The target is a bacterial response regulatory domain-containing protein.

Target sequence: MNDQNHFFTILIAEDDSDDKILVQSAFAELDLAYNLFSVQDGFELLNYLRKQGGFLDSTTAPRPDLILLDLNMPRMDGREALAEIKSDPALRSIPVVVISNSVVQEDILRTYDLGGAGFIIKPQTFEGMHEVVKVLNRYWFKVVQLAGGVRGKNGKGNGSAPIYSG

Starting binder sequence: MKLEEILKNGWDALLFKKSEDKMVKAYKKEDGKISVIEISKNGKRELTAEEFEEYVKEKGYVVIFKAKGSPFYEEIEKEFEEFLKELQ

Computed backbone of the complex, before any changes:
């Protein structure tokens, strides 16, 4: 039996507990070992990343490999949280994928301007959410792996296009 | 949402997937023109930007990819091929 213990940490900034449960279920269906953590708003998100408030150590608040950020959270604007993450040299290398109920063009363009890794318009069905998790695994999981691998393989000086991480 | 505006301002490609068995890719070509390709069991067909914009109003989801130099396009094409295989 091949024990490949790859524990990718995904931080979900989402206030809806049903959506969090659906995401967990979809990752389990992919047969991948992921560590899923969640926060309920942008204030908690920043406290998690900075190990403040109730997030005091790496056991309870490990550094995420990917942040899934819902803009439709109470209290703190997710766009402001994204800006703080991407302006902080300690945090800006963490890819942030925004997920939102809205097709508001300003949010899409601002996410690009702020350095977001992607933007997902949240589906209105449970089936659609399962498909979103498949897409996250396929595209962003591979991006995280490729970014780590490309750094280690640059010994020949070849001109491969750089792997982008947001 | 205006597809042209989004693709001109740095996003490289958009994928739209309905709950049904089809995907639509929209991207900016090197000449600046927008290409919109629908993939289903019936193969590929080209759509207009307005047809894509109407799809976004329906139930489904859109994934928007930040601009990158190369490997995401190959992964996107592999994803479309694998998606077609899963439909069969």
């Amino acid at each position: 039996m091949n024990d490949q213990n790859h524990f990718f940490t995904i931080l979900i900034a989402e206030d809806d507990s049903d959506d969090k449960i659906l995401v967990q279920s979809a990752f389990a269906e992919l047969d991948l070992a992921y560590n899923l953590f969640s926060v309920q708003d942008g204030f908690e998100l920043l406290n998690y990343l900075r190990k403040q408030g109730g997030f005091l150590d790496s056991t309870t608040a490990p550094r995420p490999d990917l942040i899934l950020l819902d803009l439709n959270m109470p209290r703190m604007d997710g766009r402001e949280a994204l800006a703080e993450i991407k302006s902080d040299p300690a945090l800006r290398s963490i890819p942030v994928v925004v997920i939102s109920n809205s097709v508001v063009q300003e949010d899409i363009l601002r996410t690009y301007d702020l350095g977001g890794a992607g933007f997902i318009i949240k589906p209105q069905t449970f089936e659609g959410m399962h498909e979103v998790v498949k897409v996250l695994n396929r595209y962003w999981f591979k991006v995280v792996q490729l970014a780590g691998g490309v750094r280690g393989k640059n010994g020949k000086g070849n001109g491969s296009a750089p792997i982008y991480s947001g | 949402m205006k597809l042209e505006e989004i693709l001109k301002n740095g996003w490289d490609a958009l994928l739209f997937k309905k709950s049904e068995d089809k995907m639509v890719k929209a991207y900016k070509k090197e000449d600046g023109k927008i290409s919109v390709i629908e993939i289903s069991k019936n193969g590929k067909r080209e759509l207009t930007a307005e047809e894509f914009e109407e799809y976004v109003k329906e139930k489904g989801y859109v994934v928007i990819f930040k601009a990158k130099g190369s490997p995401f396009y190959e992964e996107i094409e592999k994803e479309f091929e694998e998606f077609l295989k899963e439909l069969q």

All structures and binding effects described here come from computational prediction, not from experiment.

Trial 1 makes the binder mutations K59→N/F65→Y. K59 grazes the target's Q124, while F65 has no consistent partner. The variant is predicted to bind far worse. It cannot be placed reliably on the target, so the cause is unclear.

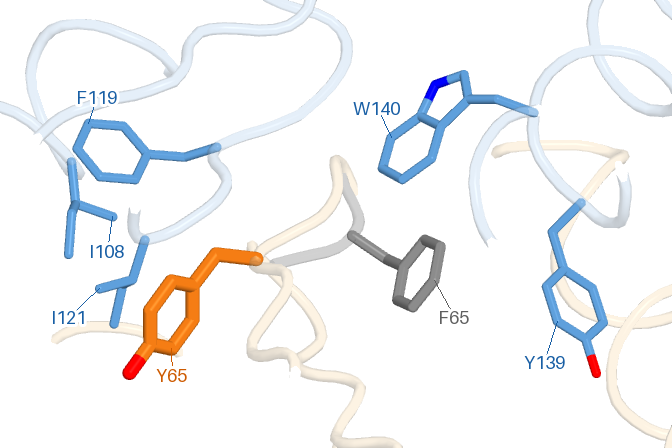
F65→Y, with the old side chain gray, the new one orange, and target residues including I108, F119 and I121 blue. These views use one predicted model apiece and draw its polar contacts as dashes; the text counts only contacts that most of the models share.

Trial 2 tries L15→R/E82→D. L15 makes no lasting target contact, and E82 forms a salt bridge with target R138. Predicted affinity is much lower, and no dependable binding mode emerges. A charge at position 15 may disturb the fold, or the shorter aspartate may reach R138 poorly.

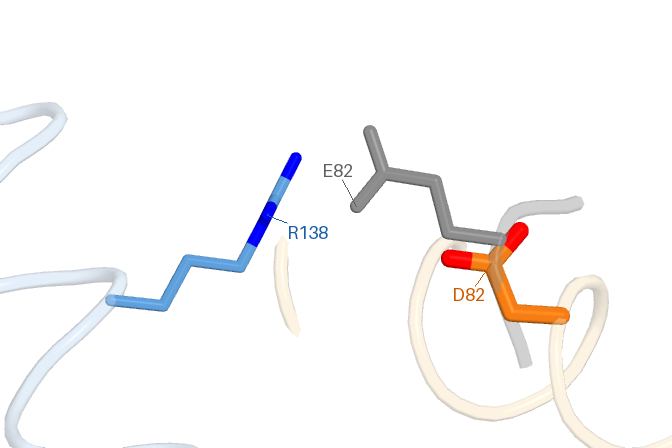
E82→D with target R138.

Trial 3 combines W11→F/E82→Q. W11 hydrogen-bonds to the backbone of target I108 and rests against I108, T111, Y112, A117 and G118, while E82 pairs with R138. The predicted effect is negative. The binder moves, F11 contacts only I108, L109 and Y112, and Q82 disengages. Phenylalanine lacks the indole hydrogen-bond donor and glutamine lacks the charge, so either loss could matter.

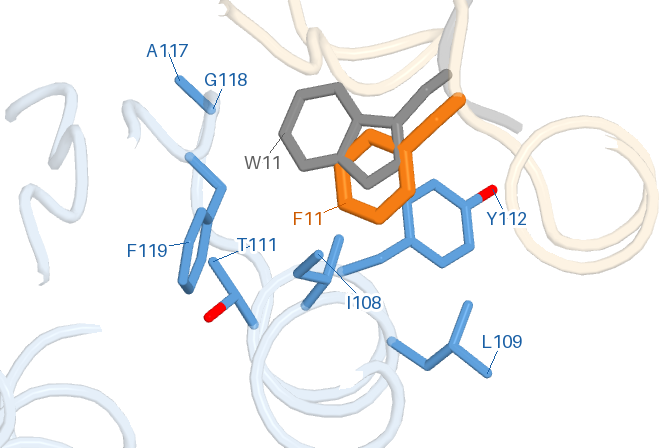
W11→F with target residues including I108, L109 and Y112.

Trial 4 makes K66→V in the binder's fifth strand, where the lysine brushes target A117. This is predicted to boost binding, and the variant becomes the working design. The binder repositions, giving up its salt bridge from E86 to target R138. V66 only skims A117 and G118, so its own contacts explain little. Valine's preference for β-structure may instead help this strand settle against the target.

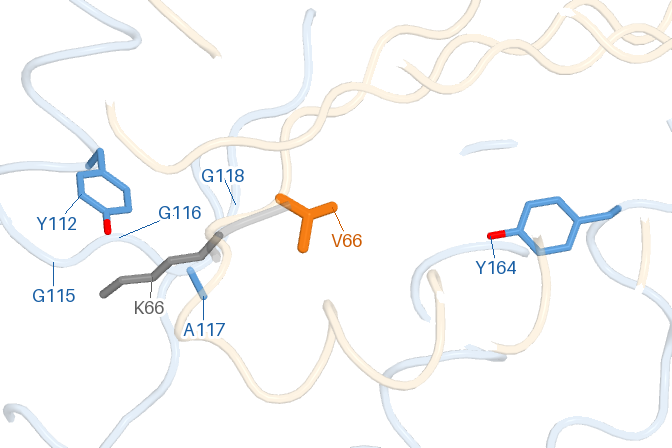
K66→V with target residues including Y112, A117 and G118.

Trial 5 introduces G10→V in a loop lying lightly against target Y112. The result is expected to be a much weaker binder. V10 meets Y112 more fully, but binder N9, W11 and F16 lose their packing with target L109, F119 and V135, respectively. The loop probably needs glycine's small size or backbone freedom.

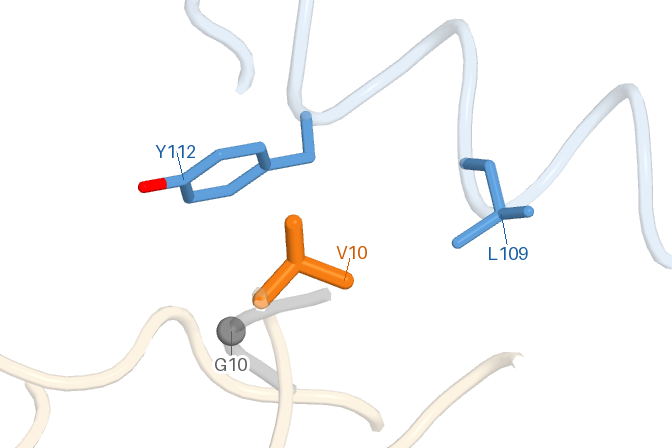
G10→V with target L109 and Y112.

Trial 6 pairs F65→I/P71→I. In the working design, F65 lies against target I108, F119 and I121 and shares a backbone hydrogen bond with F119. P71 grazes target V143. Predicted affinity is lower. I65 keeps those partners and adds a backbone hydrogen bond to Y112, and I71 presses against V143. However, the binder shifts, and its K2, E5 and I6 lose contacts with target Q105 and I108, which may outweigh the gains.

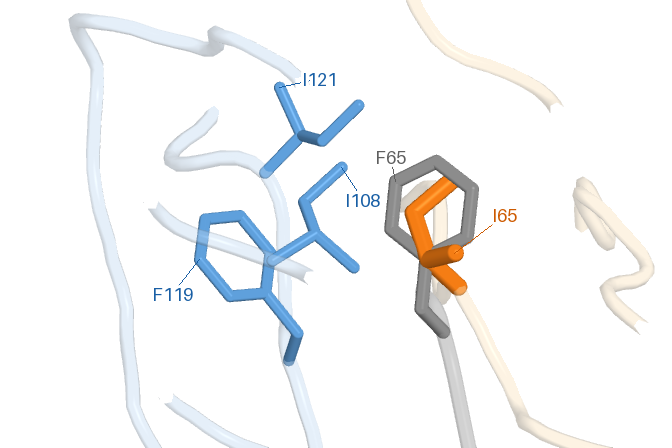
F65→I with target I108, F119 and I121.

Trial 7 makes M1→A at the binder's N-terminus, which brushes target V103, Q105 and I108. The mutation is predicted to diminish binding. Alanine makes no sustained contact, suggesting that even light coverage by methionine's long nonpolar side chain is useful.

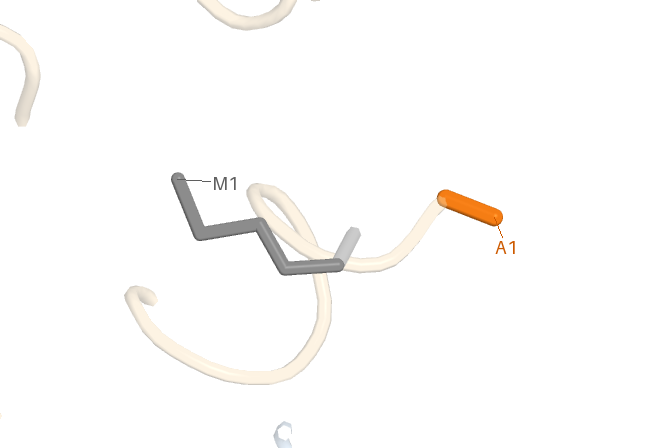
M1→A, with the old binder laid onto the new pose and no target residue close enough to draw.

Trial 8 brings together M1→K/V62→I/F65→Y/F72→K. M1 skims the target around Q105, V62 contacts G128 and E131, F65 covers I108, F119 and I121, and F72 nestles among A117, Y139, W140 and V143. The predicted effect is strongly negative, with no trustworthy placement of the binder. Lysine seems ill suited to the hydrophobic surroundings of F72, though any of the mutations could contribute.

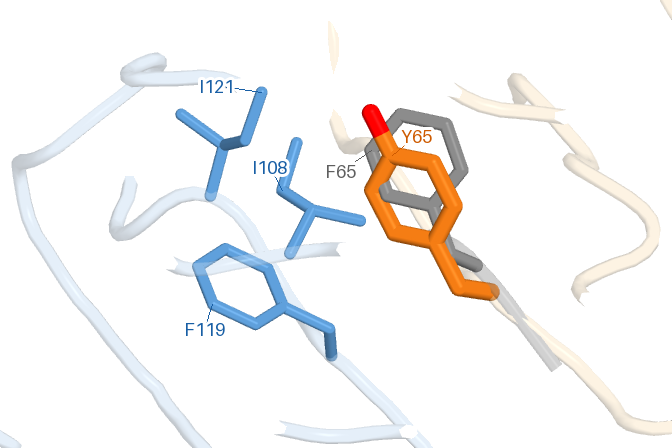
F65→Y with target I108, F119 and I121, the variant laid onto the earlier design's pose.

Trial 9 tests F65→I/V66→L/E75→M/I76→M. F65 covers the target's I108, F119 and I121, and V66 skims A117 and G118. In the third helix, E75 grazes target Y139, K142 and L146, and I76 leans on Y139. This variant is predicted to bind worse. M75 reaches R138 and Y139, and M76 reaches V135, but I65 loses I121 and L66 merely brushes Y112. As in trial 6, the binder shifts and sheds contacts with Q105 and I108, hinting that the shared F65→I is involved.

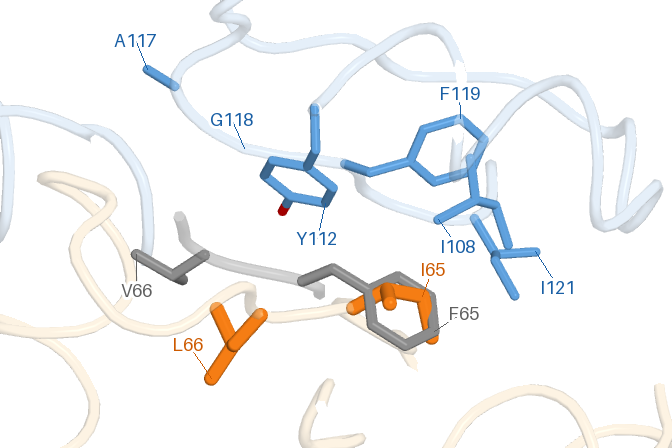
F65→I/V66→L with target residues including I108, Y112, F119 and I121.

Trial 10 makes M1→K/I64→W. M1 lightly covers target V103, Q105 and I108, while I64 sits against I120 and V135. A weaker binder is expected. K1 disengages, as alanine did. W64 keeps its partners, but binder W11 loses its hydrogen bond, F16 leaves target V135, and binder E79 approaches the like-charged target E131. Tryptophan's bulk may unsettle the interface, although losing methionine could suffice.

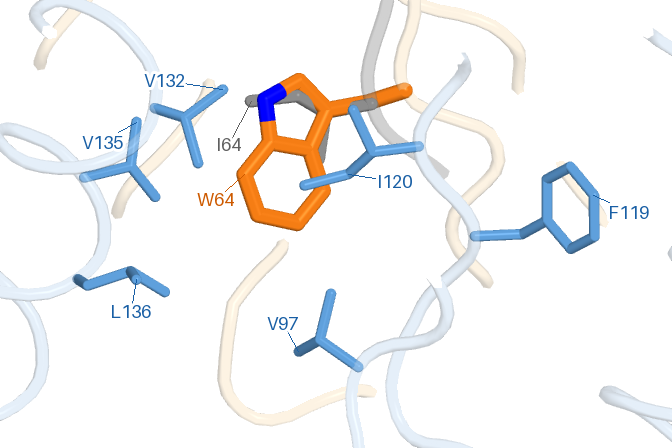
I64→W with target residues including I120, V132 and V135.

Trial 11 applies K18→L/V56→P/F65→T/E79→S. K18 contacts target E131 near the like-charged K134, V56 grazes V103 and I121, F65 covers I108, F119 and I121, and E79 pairs with R138. Predicted affinity is far lower. In a shifted complex, L18 finds V135 and T65 hydrogen-bonds to Y112, but T65 gives up packing with F119 and I121, P56 disengages, and the salt bridge disappears. These losses probably add up, and proline may also distort the second helix.

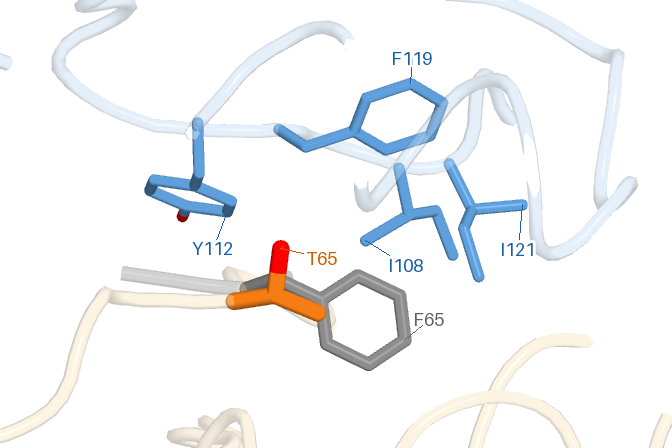
F65→T with target I108, Y112, F119 and I121.

Trial 12 combines E5→D/F65→Y. E5 rests against target Q105, and F65 against I108, F119 and I121. The pair is predicted to diminish binding. D5 hydrogen-bonds to Q105 and Y65 preserves phenylalanine's contacts, so these interactions offer no clear explanation. A hydroxyl may be costly on this nonpolar patch, and aspartate tends to destabilize helices.

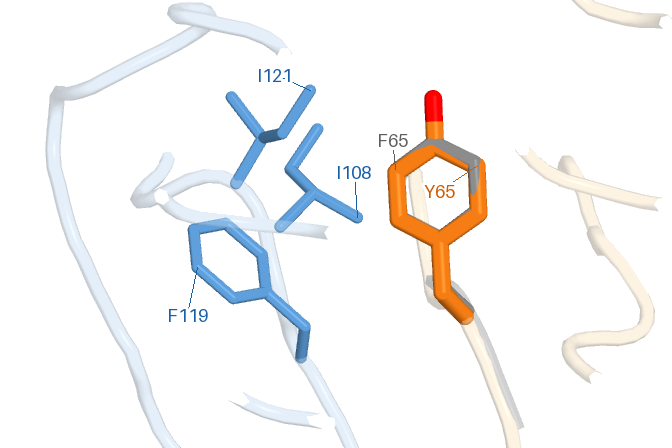
F65→Y with target I108, F119 and I121.

Trial 13 makes V63→F/V66→L. V63 meets target I121 through both packing and a backbone hydrogen bond, while V66 skims A117 and G118. The variant is predicted to bind much worse. F63 keeps its hold on I121 and L66 still grazes A117, but binder F65 loses I121 and W11 loses target F119. The larger side chains may crowd their neighbours out of position.

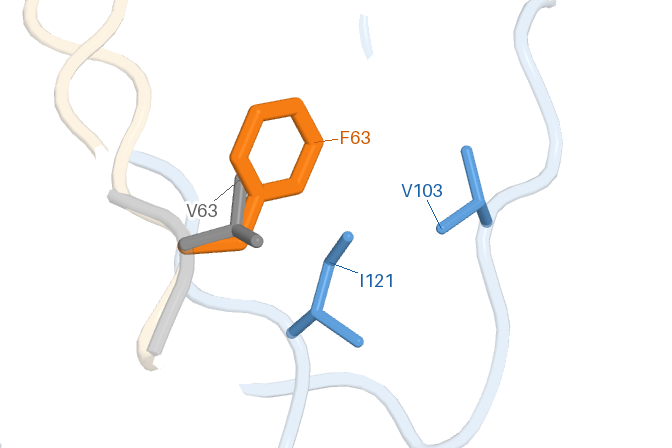
V63→F with target V103 and I121.

Trial 14 changes the first helix with E5→L/N9→H. E5 contacts target Q105, and N9 contacts L109. The predicted effect is positive, and both mutations join the working design. L5 stays against Q105, while H9 spans L109, Y112 and D113 and hydrogen-bonds to D113. Histidine's ring plausibly suits this mixed nonpolar and acidic surface, and leucine may stabilize the helix, but their contributions cannot be separated.

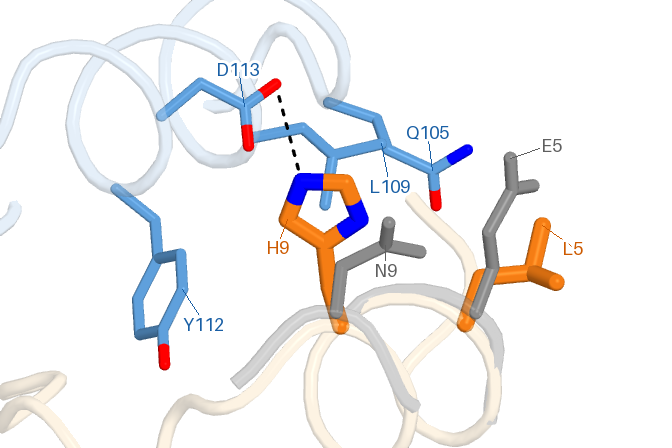
E5→L/N9→H with target Q105, L109, Y112 and D113.

Trial 15 introduces I39→A/V63→A/E75→F/I76→V. In the current working design, I39 and I76 have no consistent target partners, V63 pairs with target I121, and E75 forms a salt bridge with K142. The variant is expected to be a stronger binder, and all four mutations are kept. A39 and V76 remain unengaged, and A63 retains both packing and its backbone bond with I121. F75 trades the salt bridge for contact with V135, Y139 and W140. Covering this hydrophobic patch is a plausible source of the gain, though no mutation is tested alone.

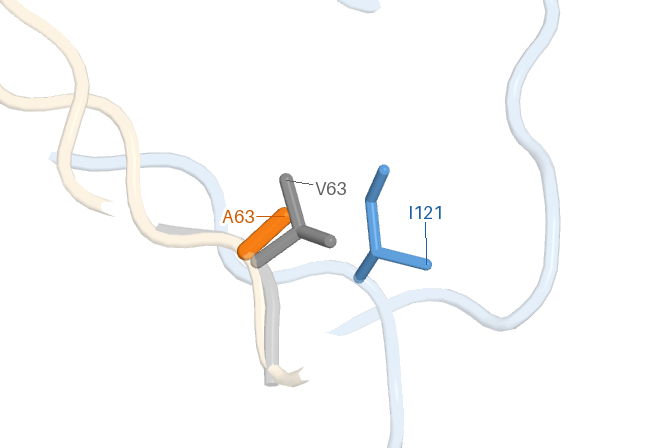
V63→A with target I121.

The best design overall carries E5→L/N9→H/I39→A/V63→A/K66→V/E75→F/I76→V. It is predicted to bind far better than the starting design, with a confidently modelled interface.

Final binder sequence: MKLELILKHGWDALLFKKSEDKMVKAYKKEDGKISVIEASKNGKRELTAEEFEEYVKEKGYVAIFVAKGSPFYEFVEKEFEEFLKELQ

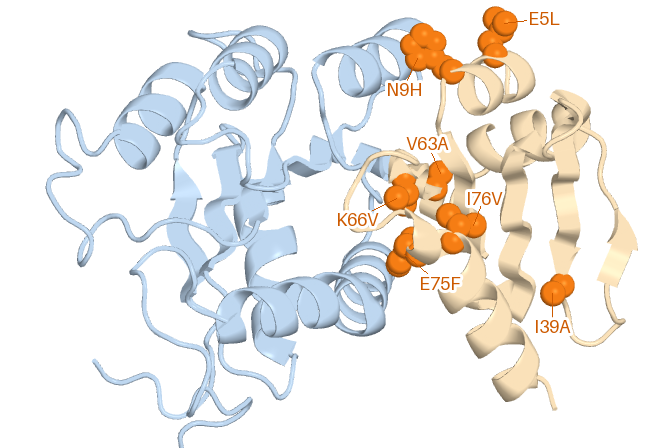
The final complex, with the target pale blue, the binder pale orange, and side chains that differ from the start as orange spheres.

The predictions favor a binder strand that pairs with the target's backbone, with A63, F65 and A67 bonding to target I121, F119 and A117. Along it, they favor a small residue at 63, isoleucine at 64, phenylalanine at 65 and valine at 66. Aromatic side chains flank this strand: binder W11 covers target I108, T111 and Y112 while donating a hydrogen bond, and F72 and F75 cover the hydrophobic surface around W140. At the edges, the preferred design has binder H9 bonding to target D113, E79 pairing with R138, and nonpolar M1 and L5 near Q105.

The clearest things to avoid are replacing binder G10 with valine and trimming M1 to alanine. Bulky residues at 63 or 64, replacements for W11 or F65, and lysine at 72 also look unfavorable in the predictions, although each appears only alongside other mutations.